A binder for this site on the Mei2-like C-terminal RNA recognition motif domain-containing protein of Triticeae faced a chemically mixed surface. Its helices and loops set nonpolar side chains among charged and polar ones, and any polar group buried there had to be compensated for the water it lost.

Target sequence: MIRNIPNKLTRASMMKLLDDHCARVNRRRGPGAVAAAYDFLYLPMDFSSRQRCSNKGYAFVNFTTAEAARGLHYALHGRGWHRSLGSGKIINIGAAYMQGRQRLVRHFSRSTFACHTDEYLPALFSPPRDGAADPPPAEPRHLGRRVPPRATPAVQPAAPAQ

Starting nanobody (VHH) sequence: QVQLVESGGGLVQPGGSLRLSCAASRSISSFYEVGWYRQAPGKERESVASHFIDGTTKYADSVKGRFTISRDNAKNTVYLQMNSLKPEDTAVYYCTTGLLYSREDSWGQGTQVTVSS

In silico complex, binder last:
């Protein structure tokens, strides 16, 4: 889990961060090493604001290997965000690894989400995204179903424990 | 570390145009902000144009309508199209960029732009 995310960042921004990280790691990968890749991303959104939806300050990511998940922690944990974001938050990568793709799929596939766009649903990537631009990376396939947001804050499905 | 190399500076007459380029040593797709700053002799460095990860742009008031910033993520290159150049635009122009997850910006060595008759 990635914590302390500035609330104005989007899923697209988080995917750009993850793609860049994977591309860098994979460019330096030695012979026989498994590529760093992720196959799941969920950035929970808060719909209490009428002006703009914002994220809840955390995201769930599933890497295809534990080594890749540790690599993300090594690269990002304890770093600050770009100064133009106006955020003093410090990136916190959860020490507990994200539990495998199958558990995440089971947890979210039967859930409903109070959102107006698929961009706010949990996303799967098949094949996993490894930061390569060629071939073109997998488009997100969404889990769960949307329901219209209400004037009062909607309850989002709970994420798996870390 | 990201290395940045500016090019396209030079001498131009008032009313002329130049296109500055900034080649990055790494992918720019995750850069939260790419931008151009300039510094005239004896003056402080000032922001000219910024291009953000979400596609929005900002310009200094003195260059609005004359300058256009763009990125080409496939080529890892940032551009500044400068039109209707004035003598007041004479400066060293610096490319800058910062990753989404870093407070530290990378800066190029600069390229001289001189606008004189």
């Amino acid at each position: 889990m990635i914590r302390n995310i500035p609330n104005k960042l989007t899923r697209a921004s988080m995917m750009k961060l993850l793609d860049d990280h994977c591309a860098r790691v994979n460019r330096r990968r030695g012979p026989g090493a498994v590529a760093a890749a992720y196959d799941f991303l969920y950035l929970p959104m808060d719909f209490s604001s009428r002006q703009r939806c914002s994220n809840k300050g955390y995201a769930f990511v599933n890497f295809t290997t534990a080594e890749a998940a540790r690599g993300l922690h090594y690269a990002l944990h304890g770093r600050g965000w770009h100064r133009s974001l106006g955020s003093g938050k410090i990136i916190n990568i959860g020490a507990a690894y994200m539990q495998g793709r199958q558990r995440l799929v089971r947890h979210f596939s039967r859930s409903t989400f109070a959102c107006h766009t698929d961009e706010y649903l949990p996303a799967l990537f098949s094949p996993p995204r490894d930061g390569a631009a060629d071939p073109p990376p997998a488009e997100p396939r969404h889990l769960g179903r949307r329901v219209p947001p209400r004037a009062t804050p909607a309850v989002q499905p709970a994420a798996p424990a870390q | 570390q990201v290395q940045l190399v500016e090019s396209g500076g030079g001498l131009v007459q008032p009313g002329g145009s130049l296109r500055l380029s900034c080649a990055a040593s790494r992918s720019i797709s995750s850069f939260y902000e790419v931008g151009w700053y300039r510094q005239a002799p004896g003056k402080e460095r000032e922001s000219v144009a910024s291009h953000f990860i979400d596609g929005t742009t900002k310009y200094a008031d003195s260059v609005k309508g004359r300058f256009t910033i763009s990125r080409d993520n496939a080529k890892n290159t940032v551009y500044l199209q400068m039109n209707s150049l004035k003598p007041e635009d004479t400066a060293v122009y610096y490319c800058t960029t910062g990753l989404l997850y870093s407070r530290e910006d990378s800066w190029g060595q600069g390229t001289q732009v001189t606008v004189s008759s």

The structures and all effects on binding were computed predictions, not measurements. Residues were numbered sequentially along each chain, not by an antibody scheme. Each round mutated the best design so far, called the parent. The first parent had no reliable pose on the target.

## Round 1: Tyr32Leu and Leu100Ala

Tyr32Leu in CDR1 and Leu100Ala in CDR3 shrank two binder side chains whose contacts were unknown. Predicted binding was weaker. No dependable pose emerged, and the loss could not be assigned to either mutation.

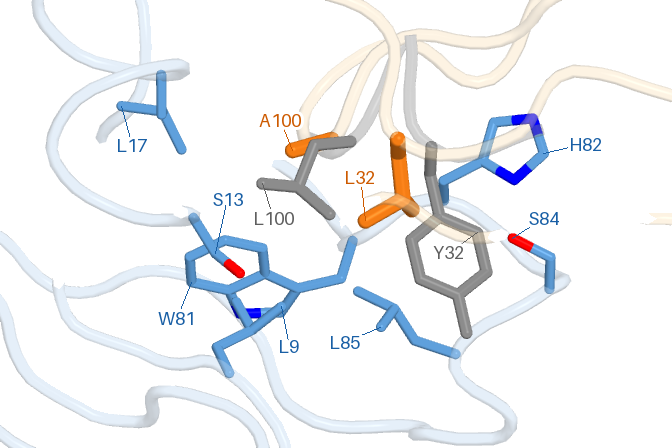
Tyr32Leu and Leu100Ala near target Leu17, Trp81 and His82, with old side chains gray, new ones orange and target residues blue. Only one of the repeated predictions is pictured each time, with dashes for its possible hydrogen bonds; the text counts only contacts that most of the models share.

## Round 2: Tyr32Leu

Tyr32Leu was next made alone in the starting design. This variant was also predicted to bind more weakly. The aromatic ring may have been useful, but without a settled pose, no contact could explain why.

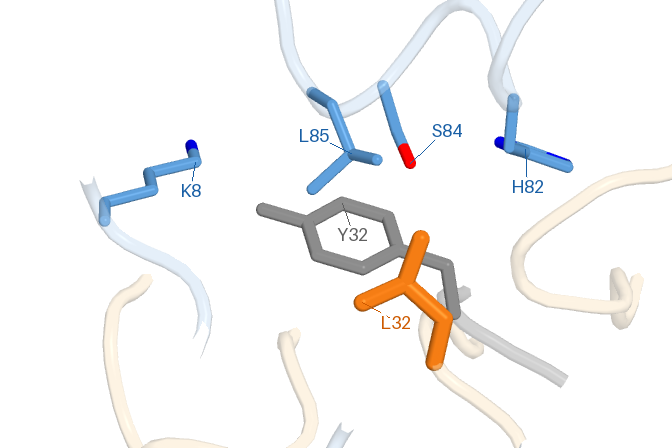
Tyr32Leu with target Lys8, His82, Ser84 and Leu85.

## Round 3: Gly98Tyr and Leu100Ile

In CDR3, still without defined contacts, Gly98Tyr added a ring and Leu100Ile moved a branch nearer the backbone. The pair was expected to reduce affinity. The pose remained uncertain, leaving the cause open.

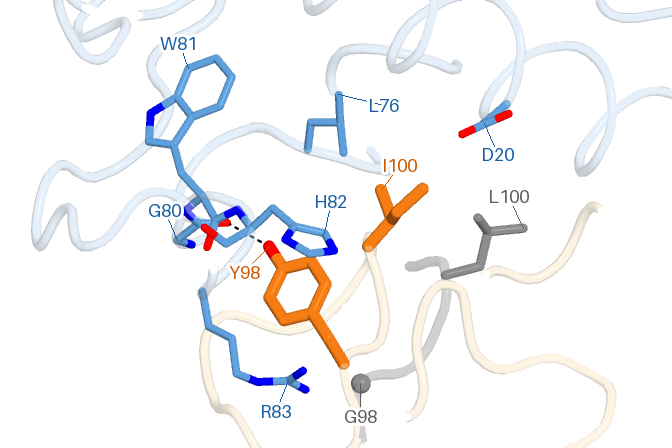
Gly98Tyr and Leu100Ile near target Trp81, His82 and Arg83, with the old binder laid onto the new pose.

## Round 4: Tyr101Leu

Tyr101Leu replaced a CDR3 phenol, whose partners were unknown, with a smaller aliphatic group. Predicted binding was stronger, and the variant became the parent. A credible pose now appeared, with binder Leu101 nestled against target Leu17, Leu76, Arg79, Trp81 and Ile91. This largely hydrophobic patch probably accommodated leucine better than the longer, hydroxyl-tipped tyrosine.

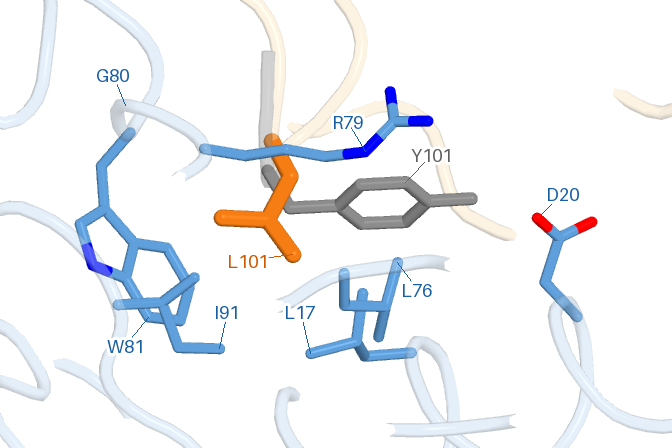
Tyr101Leu with target Leu17, Leu76, Arg79, Trp81 and Ile91.

## Round 5: Leu101Arg

Leu101Arg put a positive charge on the binder residue that occupied that patch. The variant was predicted to bind more weakly, so leucine stayed. The pose became uncertain again, plausibly because a guanidinium group was costly to bury among nonpolar side chains and beside target Arg79.

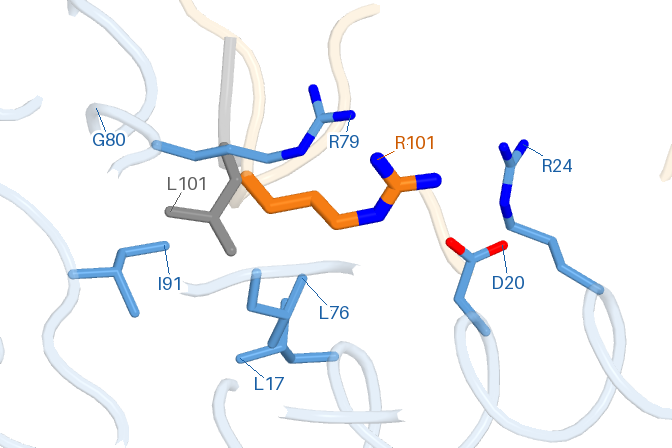
Leu101Arg with target Leu17, Leu76, Arg79 and Ile91.

## Round 6: Ser30Asn

Ser30Asn lengthened a CDR1 residue that lay against target Asp20 and hydrogen-bonded to it. Predicted binding was essentially unchanged, and the parent was retained. Asparagine made the same contacts, suggesting that either small hydrogen-bond donor could serve the carboxylate.

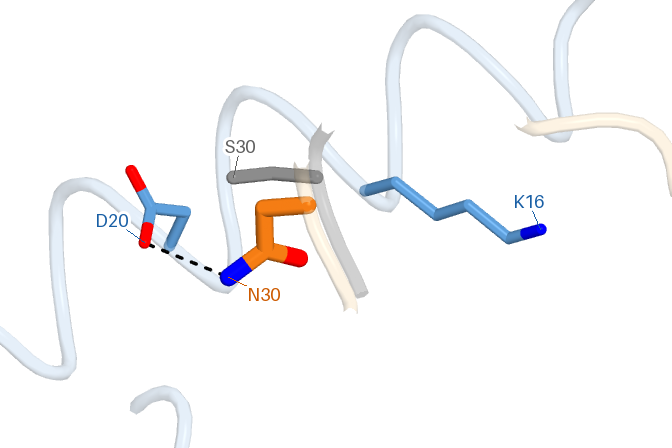
Ser30Asn with target Lys16 and Asp20.

## Round 7: Leu100Glu

Binder Leu100 rested on target Leu9, Leu17 and Trp81, while its backbone hydrogen-bonded to that of target His82. Leu100Glu was expected to reduce affinity sharply. The binder could no longer be placed reliably. A carboxylate would have shed its water with little compensation from these nonpolar neighbours, a likely source of the penalty.

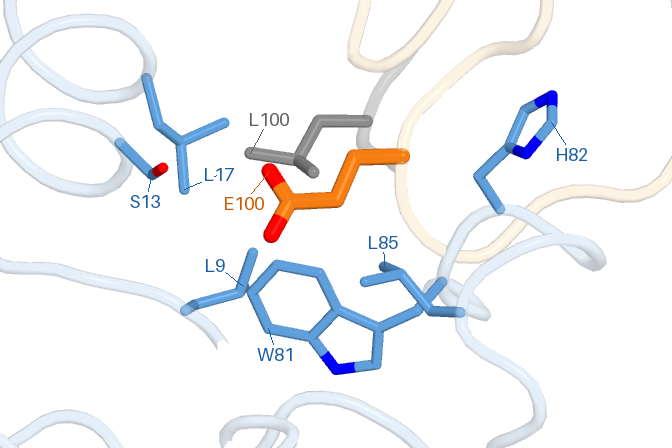
Leu100Glu laid onto the earlier design's pose, with target Leu9, Leu17, Trp81 and His82.

## Round 8: Ile53Asp and Arg103Pro

Ile53Asp altered a CDR2 residue that touched target Ser13 and Lys16, with a hydrogen bond from its backbone to the lysine. Arg103Pro altered a CDR3 residue that lay on target Gly80 and bonded through its backbone to target Arg83. Together they gave weaker predicted binding. No trustworthy pose remained, and the new charge, proline's backbone constraint or both could have been responsible.

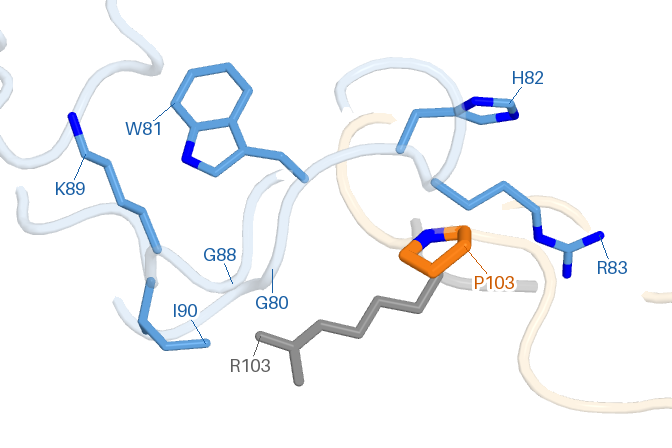
Arg103Pro with target Gly80, Arg83, Gly88 and Lys89.

## Round 9: Ile53Asp

Ile53Asp alone isolated the change beside target Ser13 and Lys16. Predicted binding was far weaker, and the pose was again unresolved. Aspartate was thus harmful by itself despite the nearby lysine, perhaps because of desolvation or repulsion from target Asp20. The contacts did not explain why the double mutant had lost less.

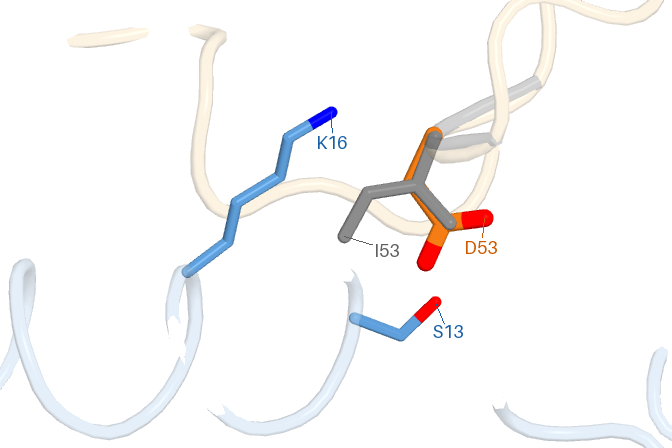
Ile53Asp laid onto the earlier design's pose, with target Ser13 and Lys16.

## Round 10: Gly98Ala

Gly98Ala added a methyl group to a binder residue that only grazed target His82. The variant was predicted to bind much more weakly and had no well-defined pose. So slight a contact hardly accounted for this. Glycine may have allowed a backbone conformation or close fit that CDR3 needed.

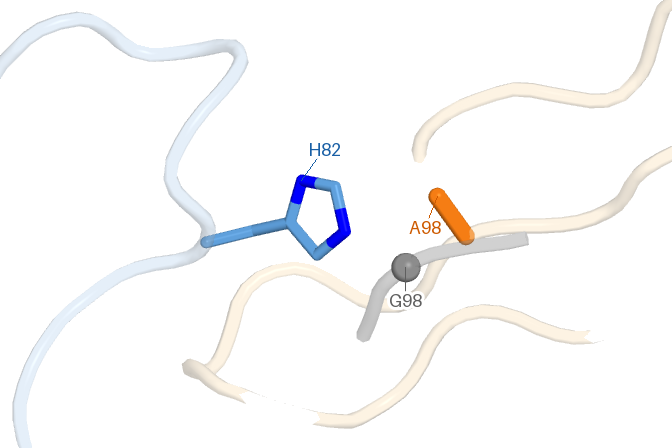
Gly98Ala with target His82.

## Round 11: Ser102Gly

Ser102Gly removed the side chain from a CDR3 residue whose backbone hydrogen-bonded to that of target Gly80. Expected affinity stayed about level, and serine was kept. Glycine preserved the bond, consistent with an interaction that depended on the main chain alone.

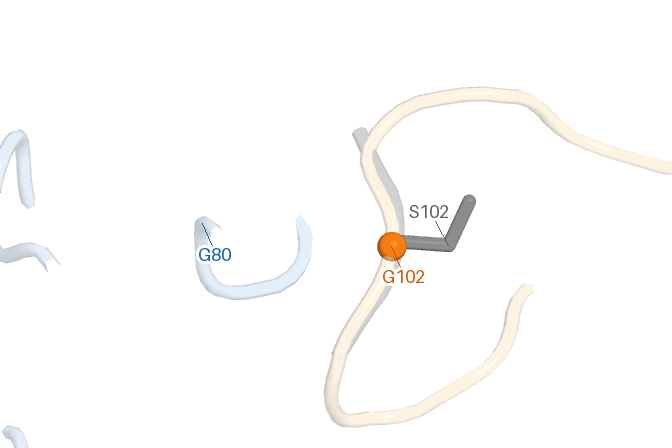
Ser102Gly with target Gly80.

## Round 12: Tyr32Trp and Glu33Tyr

Tyr32Trp and Glu33Tyr changed adjacent CDR1 residues. Binder Tyr32 had leaned on target His82, Ser84 and Leu85, and binder Glu33 had hydrogen-bonded to that serine. The pair was expected to enhance affinity greatly, and both mutations passed into the parent.

The new tryptophan contacted target Leu9, His82 and Leu85 and hydrogen-bonded to Ser84, while the new tyrosine also met His82. Binder Phe52 came to rest against target Ser84. Binder Arg26 lost its salt bridge to target Asp20 but also its proximity to the like-charged target Arg24, and binder Ile53 lost its backbone bond to target Lys16. Broader aromatic packing probably outweighed the lost bonds, although neither mutation could be credited separately.

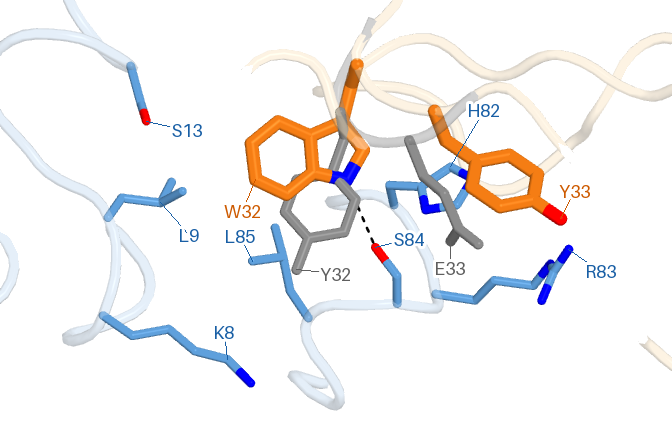
Tyr32Trp and Glu33Tyr with target Leu9, His82, Ser84 and Leu85.

## Round 13: Glu104Tyr

Glu104Tyr replaced a CDR3 acid that had no persistent contact with the target. Predicted binding became far weaker. Tyrosine found no steady partner either, but binder Ser102 lost its backbone bond to target Gly80, and binder Arg103 lost both its packing there and its bond to the backbone of target Lys89. The glutamate may therefore have supported the binding conformation of the loop.

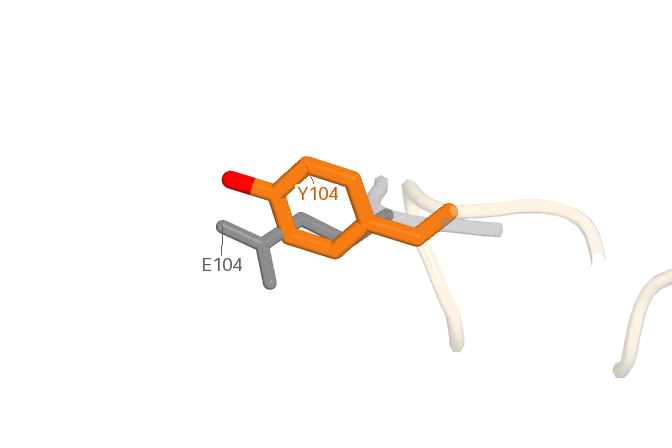
Glu104Tyr, with no target residue close enough to be drawn.

## Round 14: Tyr33Trp

Tyr33Trp enlarged a binder ring that sat against target His82. The mutation was expected to reduce affinity, and tyrosine remained. Tryptophan touched the same histidine, so the contacts offered no explanation, though the larger ring may have fitted less well.

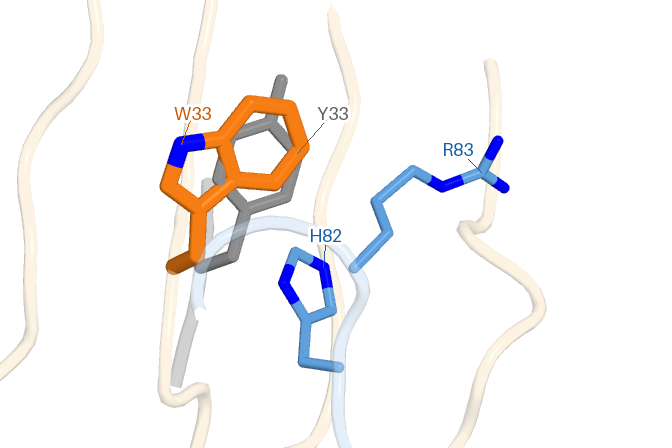
Tyr33Trp with target His82 and Arg83.

## Round 15: Ile53Ser

Ile53Ser placed a small, neutral, polar side chain where the binder's isoleucine still pressed on target Lys16. The variant was predicted to bind more tightly and was adopted as the parent. Serine merely brushed the lysine, and binder Trp32 lost its packing with target Leu9 and Leu85, so the gain was not evident from the contacts. It did suggest that aspartate had suffered here from its charge more than from the loss of hydrophobic bulk.

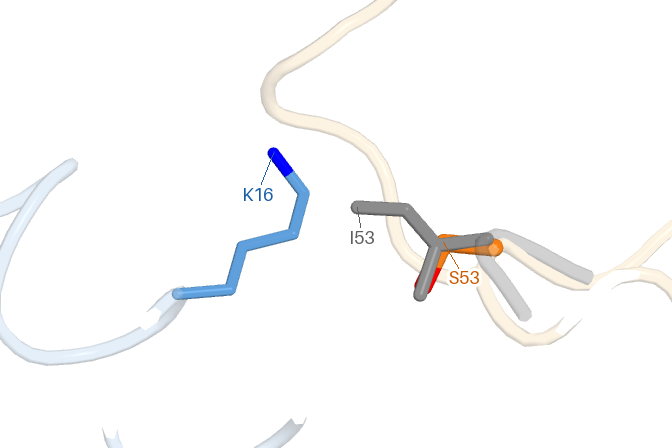
Ile53Ser with target Lys16.

## Round 16: Gly98Asp

Gly98Asp introduced a carboxylate where the binder's glycine lightly touched target His82. Predicted binding was much weaker. The pose shifted, with the aspartate lying against target Ser13 and hydrogen-bonding to it. Binder Ser30, Phe31 and Trp32 gained contacts with target Thr10, Ala12 and Lys8, respectively. However, the tryptophan left target His82 and Ser84, and binder Ser29 lost its backbone bond to target Lys16. Every variant with a side chain at binder position 98 had fared worse, which pointed to a need for glycine's small size or flexibility.

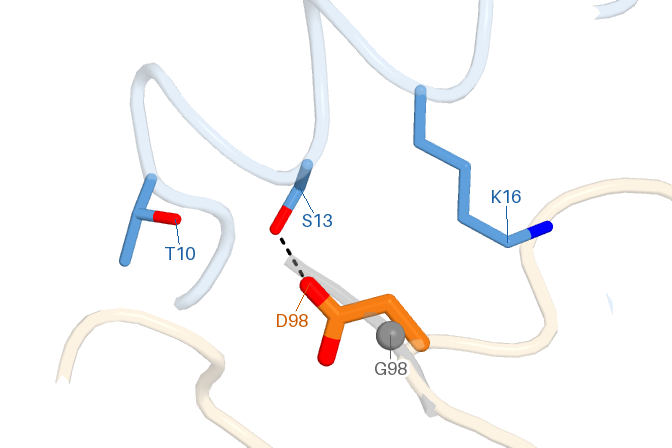
Gly98Asp near target Thr10, Ser13 and Lys16, with the old binder laid onto the new pose.

## The final design and the site's preferences

The best design came from round 15 and carried Tyr32Trp, Glu33Tyr, Ile53Ser and Tyr101Leu. It was predicted to bind far more tightly than the starting nanobody, with moderate confidence in the modelled interface.

Final sequence: QVQLVESGGGLVQPGGSLRLSCAASRSISSFWYVGWYRQAPGKERESVASHFSDGTTKYADSVKGRFTISRDNAKNTVYLQMNSLKPEDTAVYYCTTGLLLSREDSWGQGTQVTVSS

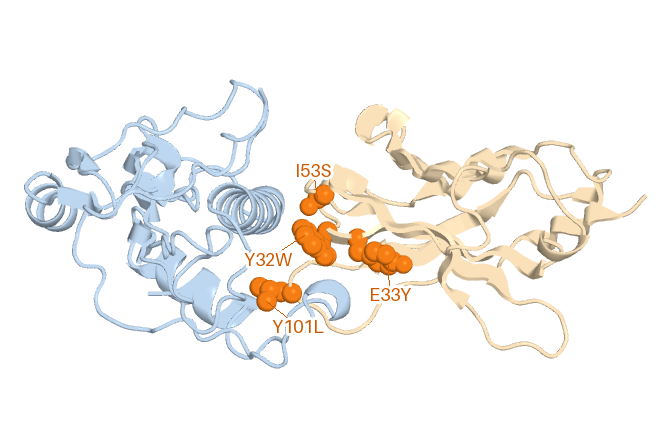
The final complex, with the target pale blue, the binder pale orange and side chains that differ from the start as orange spheres.

The predictions favored leucines at binder positions 100 and 101, covering the hydrophobic patch around target Leu17 and Trp81. Polar contacts tied CDR3 to the adjoining surface. The backbones of binder Leu100 and Ser102 paired with those of target His82 and Gly80, and binder Arg103 bonded to the backbone of target Gly88 and Lys89. Binder Asp105 hydrogen-bonded to target His82 and formed a salt bridge with target Arg83, which also bonded to framework Tyr37, although neither binder residue was varied.

In CDR1, the predictions favored the aromatic pair Trp32 and Tyr33 against target His82. Elsewhere in the binder they preferred neutral serine at 53, glycine at 98 and glutamate at 104, despite little direct contact, and tolerated asparagine at 30 and glycine at 102. They disfavored charge in the hydrophobic patch, aspartate at 53, leucine at 32, tryptophan at 33, tyrosine at 104 and added bulk at 98.